# A nanobody at the helix and strand face of TusB

The nanobody covered a patch of Protein TusB where strands, neighbouring helices and a loop meet, a surface that mixes hydrophobic side chains with acidic and basic ones. All structures here were computed, and each change in binding came from a model's assessment of the predicted interface, with nothing measured.

Target sequence: MLHTLHRSPWLTDFAALLRLLSEGDELLLLQDGVTAAVDGNRYLESLRNAPIKVYALNEDLIARGLTGQISNDIILIDYTDFVRLTVKHPSQMAW

Starting nanobody sequence: QVQLQESGGGLVQAGGSLRLSCAASGTILDSDLMGWYRQAPGKERELVAGISYLGSAKYADSVKGRFTISRDNAKNTVYLQMNSLKPEDTAVYYCAVVRNTYYFRVSSVDYWGQGTQVTVSS

This is the structural model for those sequences.
Amino acid sequence: MLHTLHRSPWLTDFAALLRLLSEGDELLLLQDGVTAAVDGNRYLESLRNAPIKVYALNEDLIARGLTGQISNDIILIDYTDFVRLTVKHPSQMAW
Amino acid sequence: QVQLQESGGGLVQAGGSLRLSCAASGTILDSDLMGWYRQAPGKERELVAGISYLGSAKYADSVKGRFTISRDNAKNTVYLQMNSLKPEDTAVYYCAVVRNTYYFRVSSVDYWGQGTQVTVSS
Repeated sequence: MLHTLHRSPWLTDFAALLRLLSEGDELLLLQDGVTAAVDGNRYLESLRNAPIKVYALNEDLIARGLTGQISNDIILIDYTDFVRLTVKHPSQMAW
Repeated sequence: QVQLQESGGGLVQAGGSLRLSCAASGTILDSDLMGWYRQAPGKERELVAGISYLGSAKYADSVKGRFTISRDNAKNTVYLQMNSLKPEDTAVYYCAVVRNTYYFRVSSVDYWGQGTQVTVSS
């Protein structure tokens, strides 16, 4: 399953998101959700320990002036990669 | 602490094909971008093709339709299939890793290979 985070992690039930992650799931940070990728924040530690890969849309980071502040654990992607993720995962859940 | 080993270079006639391989070893991250760059005699090093972890590829205009970059993440290996080769493709070809950014410009490269010579005769 592909999970998408569209809102800042403090505006969503992040604990519920973490509990629903299973092996083979992936997380994509979009819009304000890309703030979860900022190095040094508490939400990043929880994601690092999860059994899934975490992606962030680079365009949304640029728009928010966050490039250069992102953890090495987060896989940066463009819109072409975003389409690849949506094709890879037939089931999706928005947060 | 990334080591890059290119292979597959050589001499080929115009219209021919070559396939370059680059094996990456050491500490490789899923967030790493990989690419092929080239430097012809008397010219600056330039991007040929770059590829993301998920396979999004970018190409120099001069090679579009002739070259194909691909990546095997399980082997940490990147390939460049070069078809319809021209004498102007003659250069040293370098494998590269870009870390912590989503840009393929030469100044963004963090690790370089030693290079492999490609020579295209007319």

Residues are numbered sequentially along each chain, without an antibody numbering scheme. Every mutation was made in the nanobody, and each trial was compared with the parent sequence, meaning the best design up to that point.

## The three binding loops and their surroundings

The first trial was Asp30Arg + Leu54Glu + Ser56Lys + Tyr103Val. In CDR1, Asp30 formed a salt bridge with target Lys53 and rested against Ile75. In CDR2, Leu54 packed against target Tyr55, Asp81 and Leu85, while Ser56 touched Thr80 and hydrogen-bonded to Asp78 and, through its backbone, Asp81. Tyr103 in CDR3 grazed target Ile62. The variant ranked far lower, and the model could not place it reliably. Arginine facing a lysine and glutamate in a partly hydrophobic site were both plausible causes.

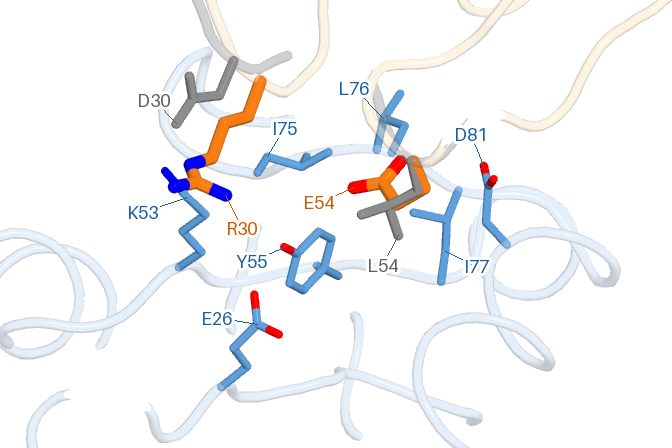
Leu54Glu and Asp30Arg overlaid on the parent pose, with old side chains in gray, new ones in orange and target residues, including Lys53, Tyr55 and Asp81, in blue. Here and below, any dashes link polar atoms that lie close in one sampled model; the text counts only contacts that most of the models share.

Met34Leu + Ser108Asp + Asp110Asn changed a CDR1 residue and two CDR3 residues, none in steady contact with TusB. The combination was expected to enhance affinity and became the parent sequence. The new side chains made no lasting contact either, so the interface did not explain the gain. An effect on loop shape was one possibility.

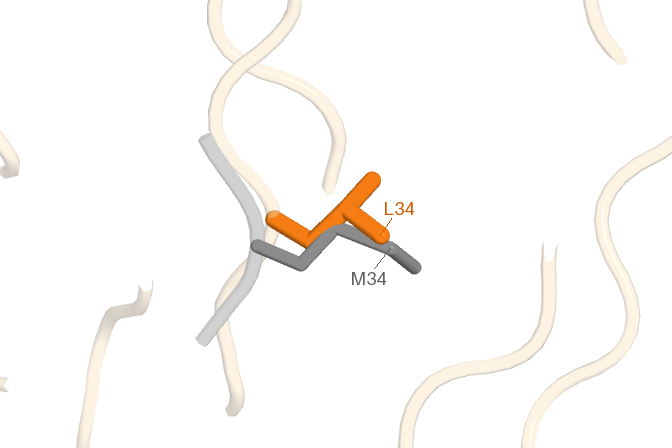
Met34Leu, with no target residue close enough to be drawn.

Next came Asp30Leu + Leu54Tyr + Ser56Asn + Tyr102Thr. Besides the contacts of Asp30, Leu54 and Ser56, this involved Tyr102 in CDR3, which lay across target Asn58, Leu76, Ile77 and Asp78 and hydrogen-bonded to Asp78. Predicted binding weakened sharply, and no dependable pose emerged. Leucine could not keep the salt bridge and threonine offered less packing surface, but the loss could not be assigned to any one mutation.

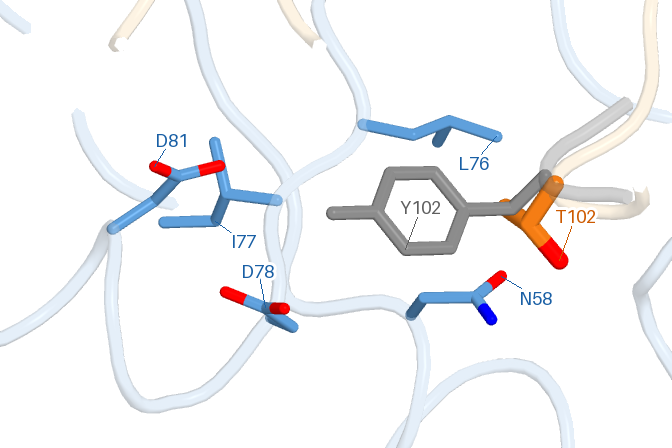
Tyr102Thr overlaid on the parent pose, beside target Asn58, Leu76, Ile77 and Asp78.

Leu29Phe + Leu54His + Ser56Asn altered the CDR1 leucine that leaned on target Asn72, along with the CDR2 residues flanking target Asp81. This was a much poorer predicted binder, with an uncertain pose. Histidine is flatter and more polar than leucine, and may have fitted badly between target Tyr55 and Leu85.

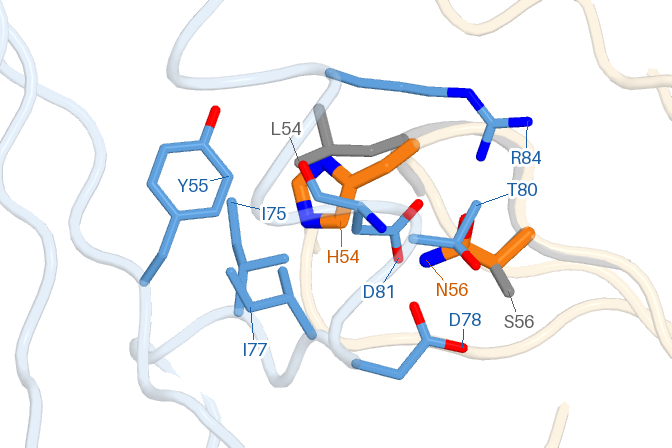
Leu54His and Ser56Asn overlaid on the parent pose, near target Tyr55, Asp78, Thr80 and Asp81.

In Leu29Ser + Ser52Thr + Thr101Lys, the outgoing Leu29 touched target Asn72, Ser52 in CDR2 hydrogen-bonded to target Asp81, and Thr101 in CDR3 brushed target Leu76. The variant ranked far below the parent sequence. Thr52 kept the hydrogen bond, Ser29 made one to the backbone of target Asn72, and Lys101 still only brushed Leu76. Nanobody Tyr102, however, lost its packing against Leu76. These modest shifts did not fully explain so large a drop.

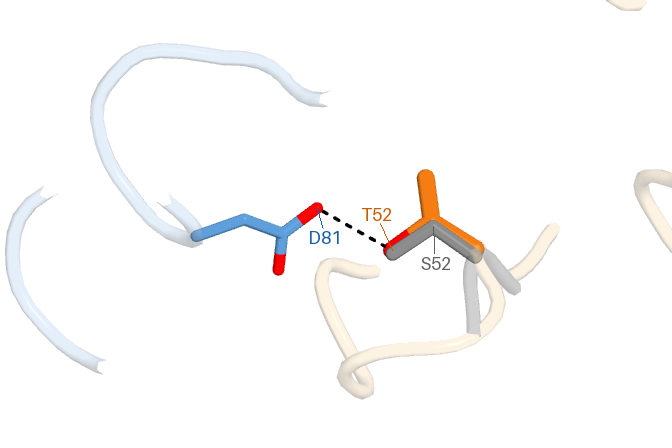
Ser52Thr beside target Asp81.

## CDR2 and its neighbours along the strands and helix

Ser52Arg + Tyr53Gln + Ser56Ala + Asn100Arg replaced both serines that bonded to the target's aspartates. It also replaced Tyr53, which packed against target Lys53 and Ile75 and hydrogen-bonded to the lysine, and Asn100 in CDR3, which lightly touched target Ile70 and Asn72. Affinity was expected to fall steeply, and the model found no convincing placement. Losing small hydroxyl groups and an aromatic ring together probably stripped away much of CDR2's fit.

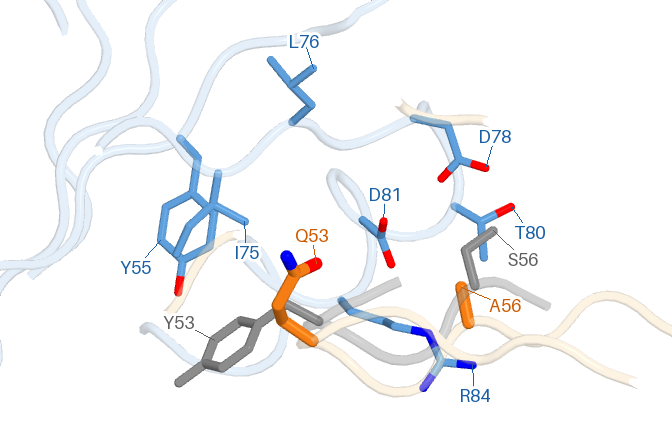
Tyr53Gln and Ser56Ala, with target Tyr55, Ile75, Asp78 and Asp81.

The following trial combined Ser31Pro + Leu34Pro + Ala57Thr + Tyr103Arg. Ser31 in CDR1 hydrogen-bonded to the backbone of target Asn72, Tyr103 skimmed target Ile62, and Leu34 and Ala57 had no steady partner. The design ranked much lower and had no reliable pose. Proline restricts the backbone and lacks an amide hydrogen, so the two prolines may have distorted CDR1.

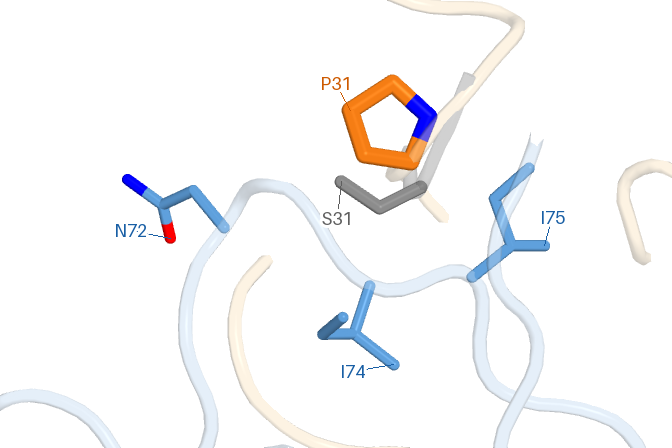
Ser31Pro near target Asn72, Ile74 and Ile75.

Leu29Tyr + Ser31Tyr + Gly55Phe + Ser56His introduced rings in CDR1 and CDR2. Leu29 and Ser31 had met target Asn72, the backbone of Gly55 had hydrogen-bonded to target Arg84, and Ser56 had bonded to target Asp78 and Asp81. The set was predicted to weaken binding greatly, leaving the pose unresolved. Crowding was a likely cause, and glycine may also have allowed a turn that other residues adopt less easily.

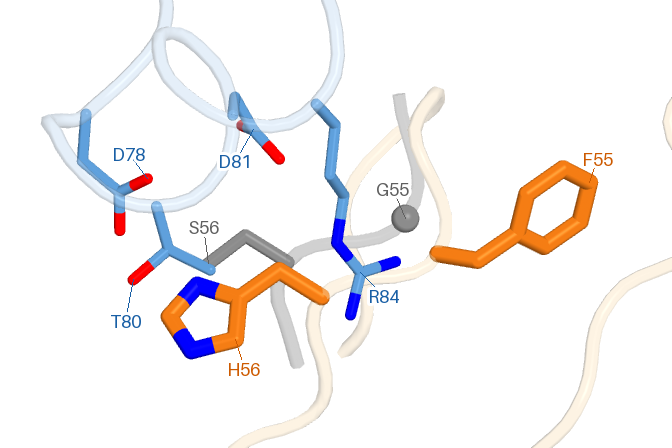
Ser56His and Gly55Phe, with target Asp78, Thr80, Asp81 and Arg84.

## The aromatic and hydrophobic contacts

Tyr102Arg was tried alone, replacing the ring that spanned target Asn58, Leu76, Ile77 and Asp78. It gave a poorer predicted binder. The arginine formed salt bridges with target Asp78 and Asp81 but no longer packed against Ile77, and nanobody Leu54 lost contact with target Leu85. The added charge pairing apparently did not repay the lost packing. Exposed salt bridges often contribute little, because water already solvates both partners well.

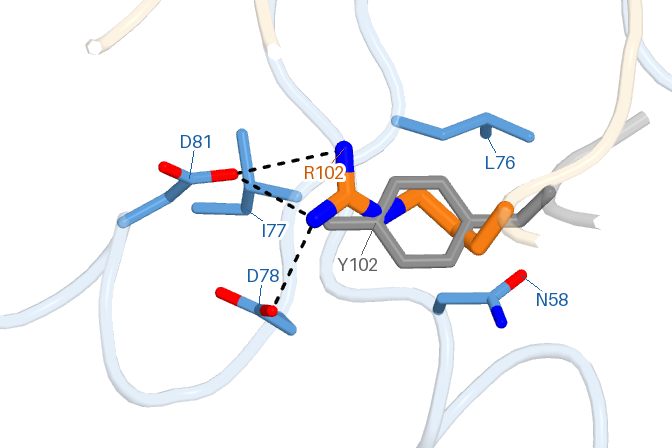
Tyr102Arg among target Asn58, Leu76, Ile77, Asp78 and Asp81.

Tyr53Gly removed the side chain that lay against target Lys53 and Ile75. On its own it was expected to reduce affinity severely, and the model could no longer settle on a pose. The ring probably served as an anchor, covering the isoleucine and the lysine's hydrocarbon stem, although glycine could also have loosened the loop.

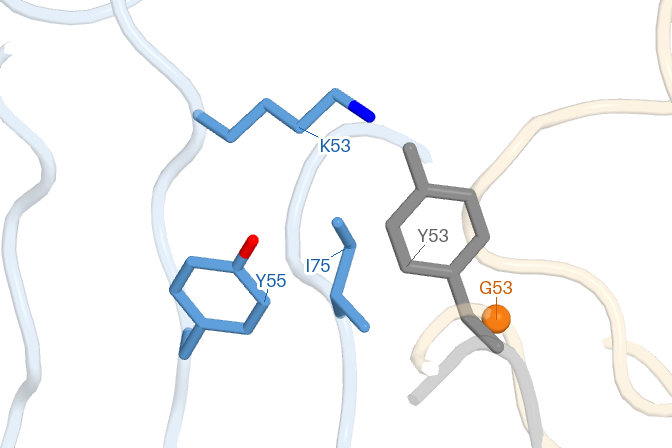
Tyr53Gly, with target Lys53, Tyr55 and Ile75.

Asp30Glu + Ser31Thr + Tyr102Arg + Tyr103His paired conservative changes at the CDR1 contacts with target Lys53 and Asn72 with replacement of the tyrosines by target Leu76 and Ile62. The variant ranked far lower, with no trustworthy pose. Since Tyr102Arg alone had cost less, the other mutations seemed to add to the damage. Even one extra carbon can misplace a charge or crowd a hydroxyl.

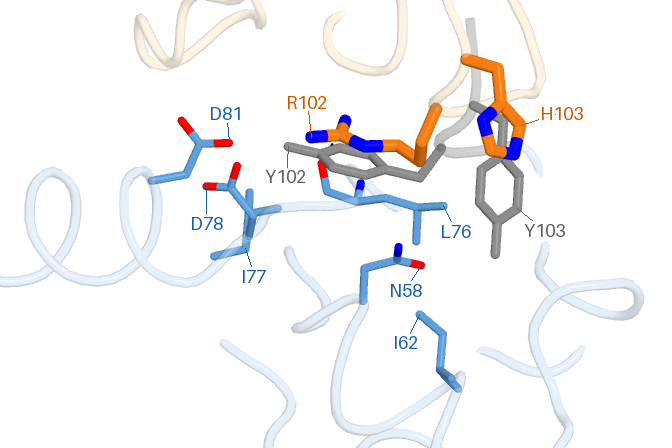
Tyr102Arg and Tyr103His, near target Asn58, Ile62, Leu76 and Asp78.

Leu54Tyr, as a single mutation, put a ring where leucine had nestled against target Tyr55, Asp81 and Leu85. Predicted binding was far weaker, and the placement became uncertain. Together with the earlier glutamate and histidine variants, this suggested a site suited to a compact aliphatic side chain. The mutation could by itself have accounted for the third trial's result.

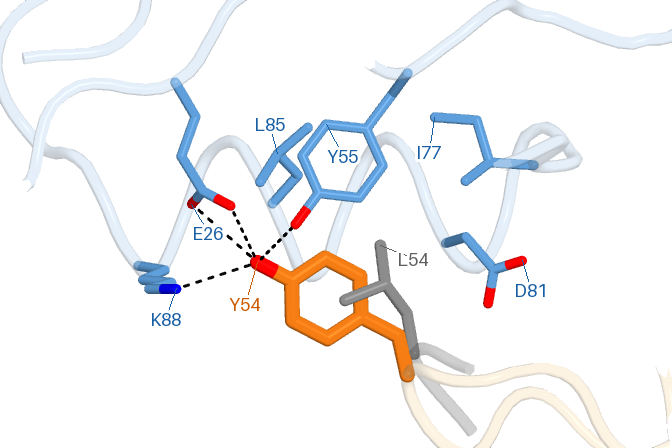
Leu54Tyr, with target Tyr55, Ile77, Asp81 and Leu85.

Tyr53Lys + Leu54Tyr + Gly55Trp + Tyr103Met rewrote the CDR2 tip, which reached from target Lys53 to Arg84, and changed the light contact with target Ile62. The result was a much poorer predicted binder that could not be docked with confidence. Leu54Tyr was already costly alone, so little could be inferred about the others, though a lysine facing target Lys53 was unlikely to help.

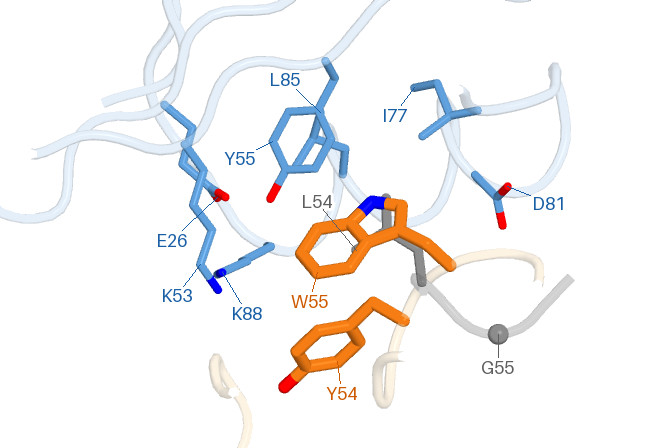
Leu54Tyr and Gly55Trp, with target Tyr55, Asp81, Leu85 and Lys88.

Leu29Tyr + Ser52Leu + Tyr53Arg + Gly55Arg changed residues that contacted target Asn72, Asp81, Lys53 and Arg84, respectively. The combination was expected to reduce affinity drastically and yielded no credible pose. Leucine could not supply serine's hydrogen bond, and each new arginine was introduced opposite a positive target residue, where repulsion was plausible.

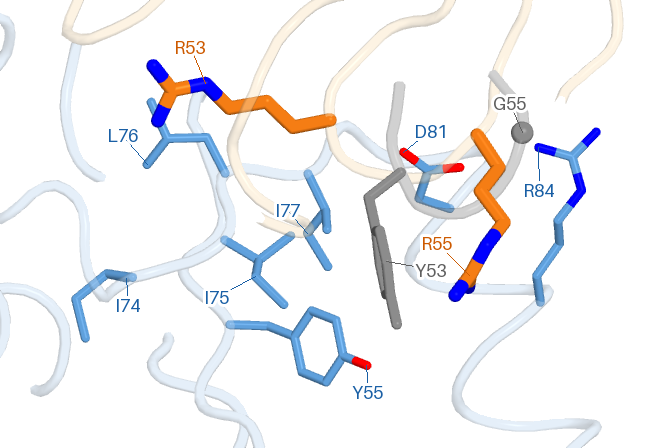
Tyr53Arg and Gly55Arg overlaid on the parent pose, near target Tyr55, Ile75, Asp81 and Arg84.

## CDR3 and the contacts across the patch

Tyr103Asp exchanged the ring that only grazed target Ile62 for a short acidic side chain. The variant ranked higher and became the new parent sequence. Asp103 had no steady target contact, so no new interaction explained the gain. The ring was evidently dispensable, and aspartate may have suited an exposed stretch of loop. Earlier substitutions here had all come with other mutations and could not be judged separately.

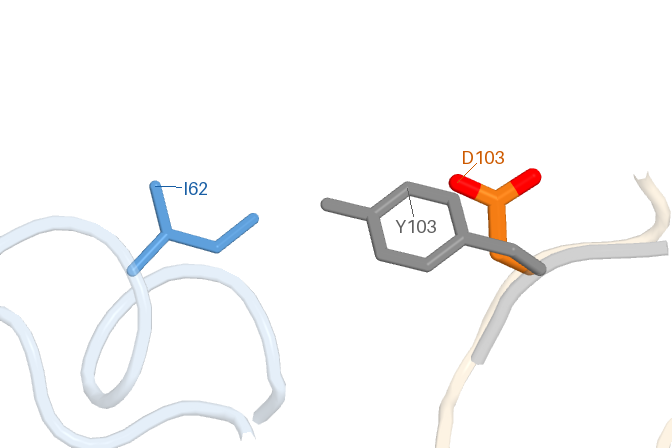
Tyr103Asp beside target Ile62.

Ser31Phe + Ser52Met + Ser56Gln enlarged three serines, which had hydrogen-bonded to the backbone of target Asn72, to target Asp81, and to target Asp78 and Asp81, respectively. The mutations were predicted to weaken binding substantially, and no clear pose remained. Serine bonds at short range, so longer side chains may have held the loops away from the surface.

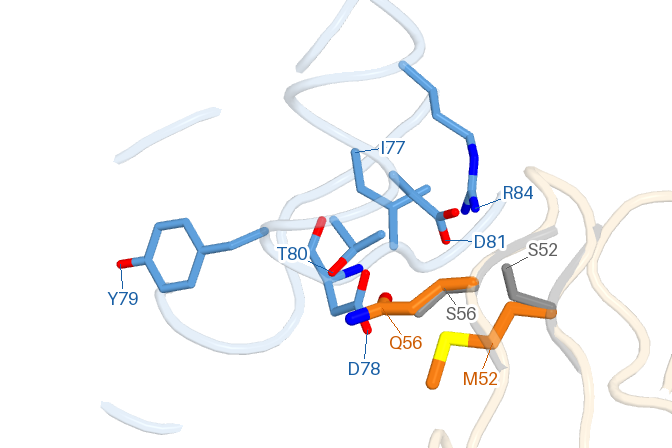
Ser56Gln and Ser52Met overlaid on the parent pose, with target Asp78, Thr80 and Asp81.

Ser52Thr + Tyr53Ile + Ser56Lys + Tyr102Asn replaced the serines at the target's aspartates and the tyrosines lying on target Ile75 and Leu76. It ranked far beneath the parent sequence, without a reliable placement. Isoleucine lacks the reach of a ring and asparagine offers little nonpolar surface, so packing may have suffered on both sides.

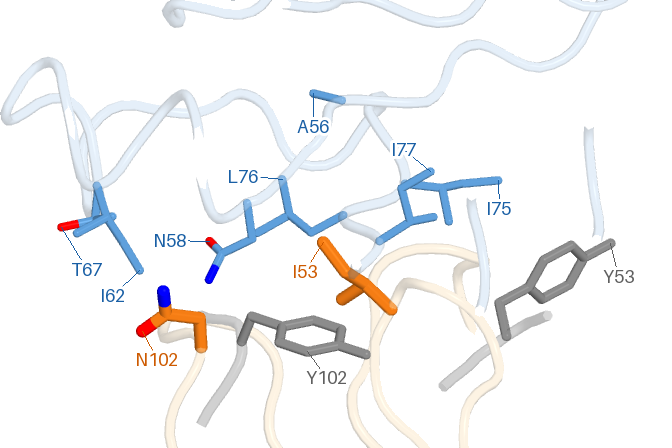
Tyr102Asn and Tyr53Ile, with target Asn58, Ile75, Leu76 and Ile77.

Leu29Phe + Tyr53His + Tyr102Arg altered the packing against target Asn72, against Lys53 and Ile75, and along Leu76 to Asp78. This variant was a far poorer predicted binder. Arg102 kept the tyrosine's packing partners, formed salt bridges with target Asp78 and Asp81, and bonded to the backbone of Leu76. However, Phe29 had no steady contact, and His53 kept the hydrogen bond to target Lys53 while losing the packing. Polar contacts again seemed a poor substitute for nonpolar coverage.

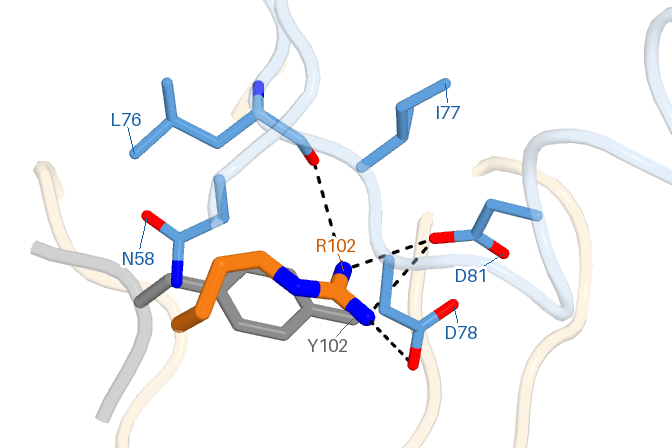
Tyr102Arg, with target Leu76, Ile77, Asp78 and Asp81.

In Ser31Gly + Tyr102Leu + Phe104Tyr + Asp108Asn, Ser31 had bonded to the backbone of target Asn72, and Tyr102 had covered target Asn58, Leu76, Ile77 and Asp78 while bonding to Asp78. Phe104 and Asp108 had no lasting partners. The combination was predicted to strengthen binding and was carried forward. Leu102 kept all the packing without the hydrogen bond, Gly31 brushed target Ile75, and Tyr104 and Asn108 made no steady contact. Nanobody Asn100 gained a hydrogen bond to the backbone of target Ile70. The smaller residues may have let the loops settle closer, but no mutation could be credited individually.

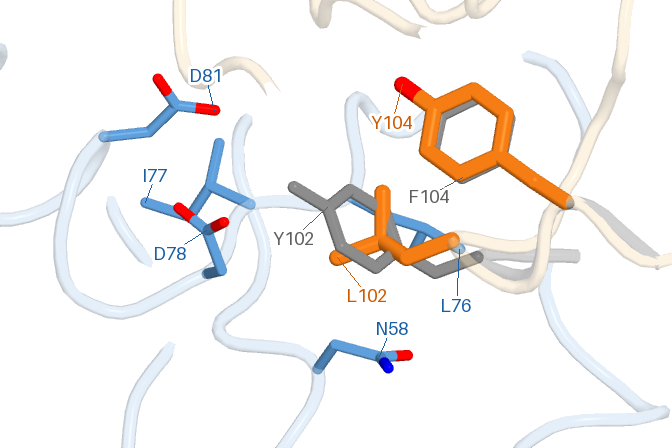
Tyr102Leu and Phe104Tyr, with target Asn58, Leu76, Ile77 and Asp78.

## The whole interface

That last variant was the best design overall. It ranked far higher than the start and had a confidently predicted interface, carrying Ser31Gly + Met34Leu + Tyr102Leu + Tyr103Asp + Phe104Tyr + Ser108Asn + Asp110Asn.

Final nanobody sequence: QVQLQESGGGLVQAGGSLRLSCAASGTILDGDLLGWYRQAPGKERELVAGISYLGSAKYADSVKGRFTISRDNAKNTVYLQMNSLKPEDTAVYYCAVVRNTLDYRVSNVNYWGQGTQVTVSS

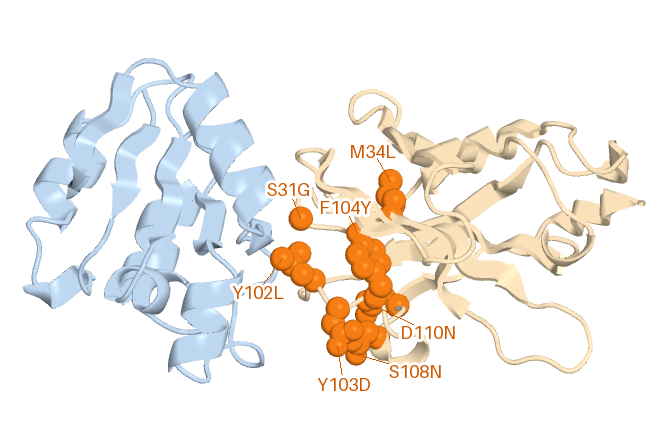
The final complex, with TusB in pale blue, the nanobody in pale orange and side chains that differ from the start as orange spheres.

The predictions favored a binder that kept CDR2 intact. The clearest evidence was for the ring of Tyr53 against target Lys53 and Ile75, and for the compact Leu54 against target Tyr55, Asp81 and Leu85. Position 102 suited a side chain with nonpolar surface to cover target Leu76 and Ile77, and leucine served without a hydroxyl.

Around this core, the favored designs kept the small Ser52 and Ser56 at the target's aspartates, Gly55 at target Arg84, Asp30 opposite target Lys53, Leu29 at target Asn72, and Asn100 near target Ile70 and Asn72. They also had a very small residue at position 31. These preferences were less certain, because those positions were only mutated in combination.

The predictions argued against bulk in the CDR2 turn, positive charges facing the target's basic residues, and trading packing for salt bridges. The room for improvement lay mostly at the margins of the interface, as with the short, acidic Asp103.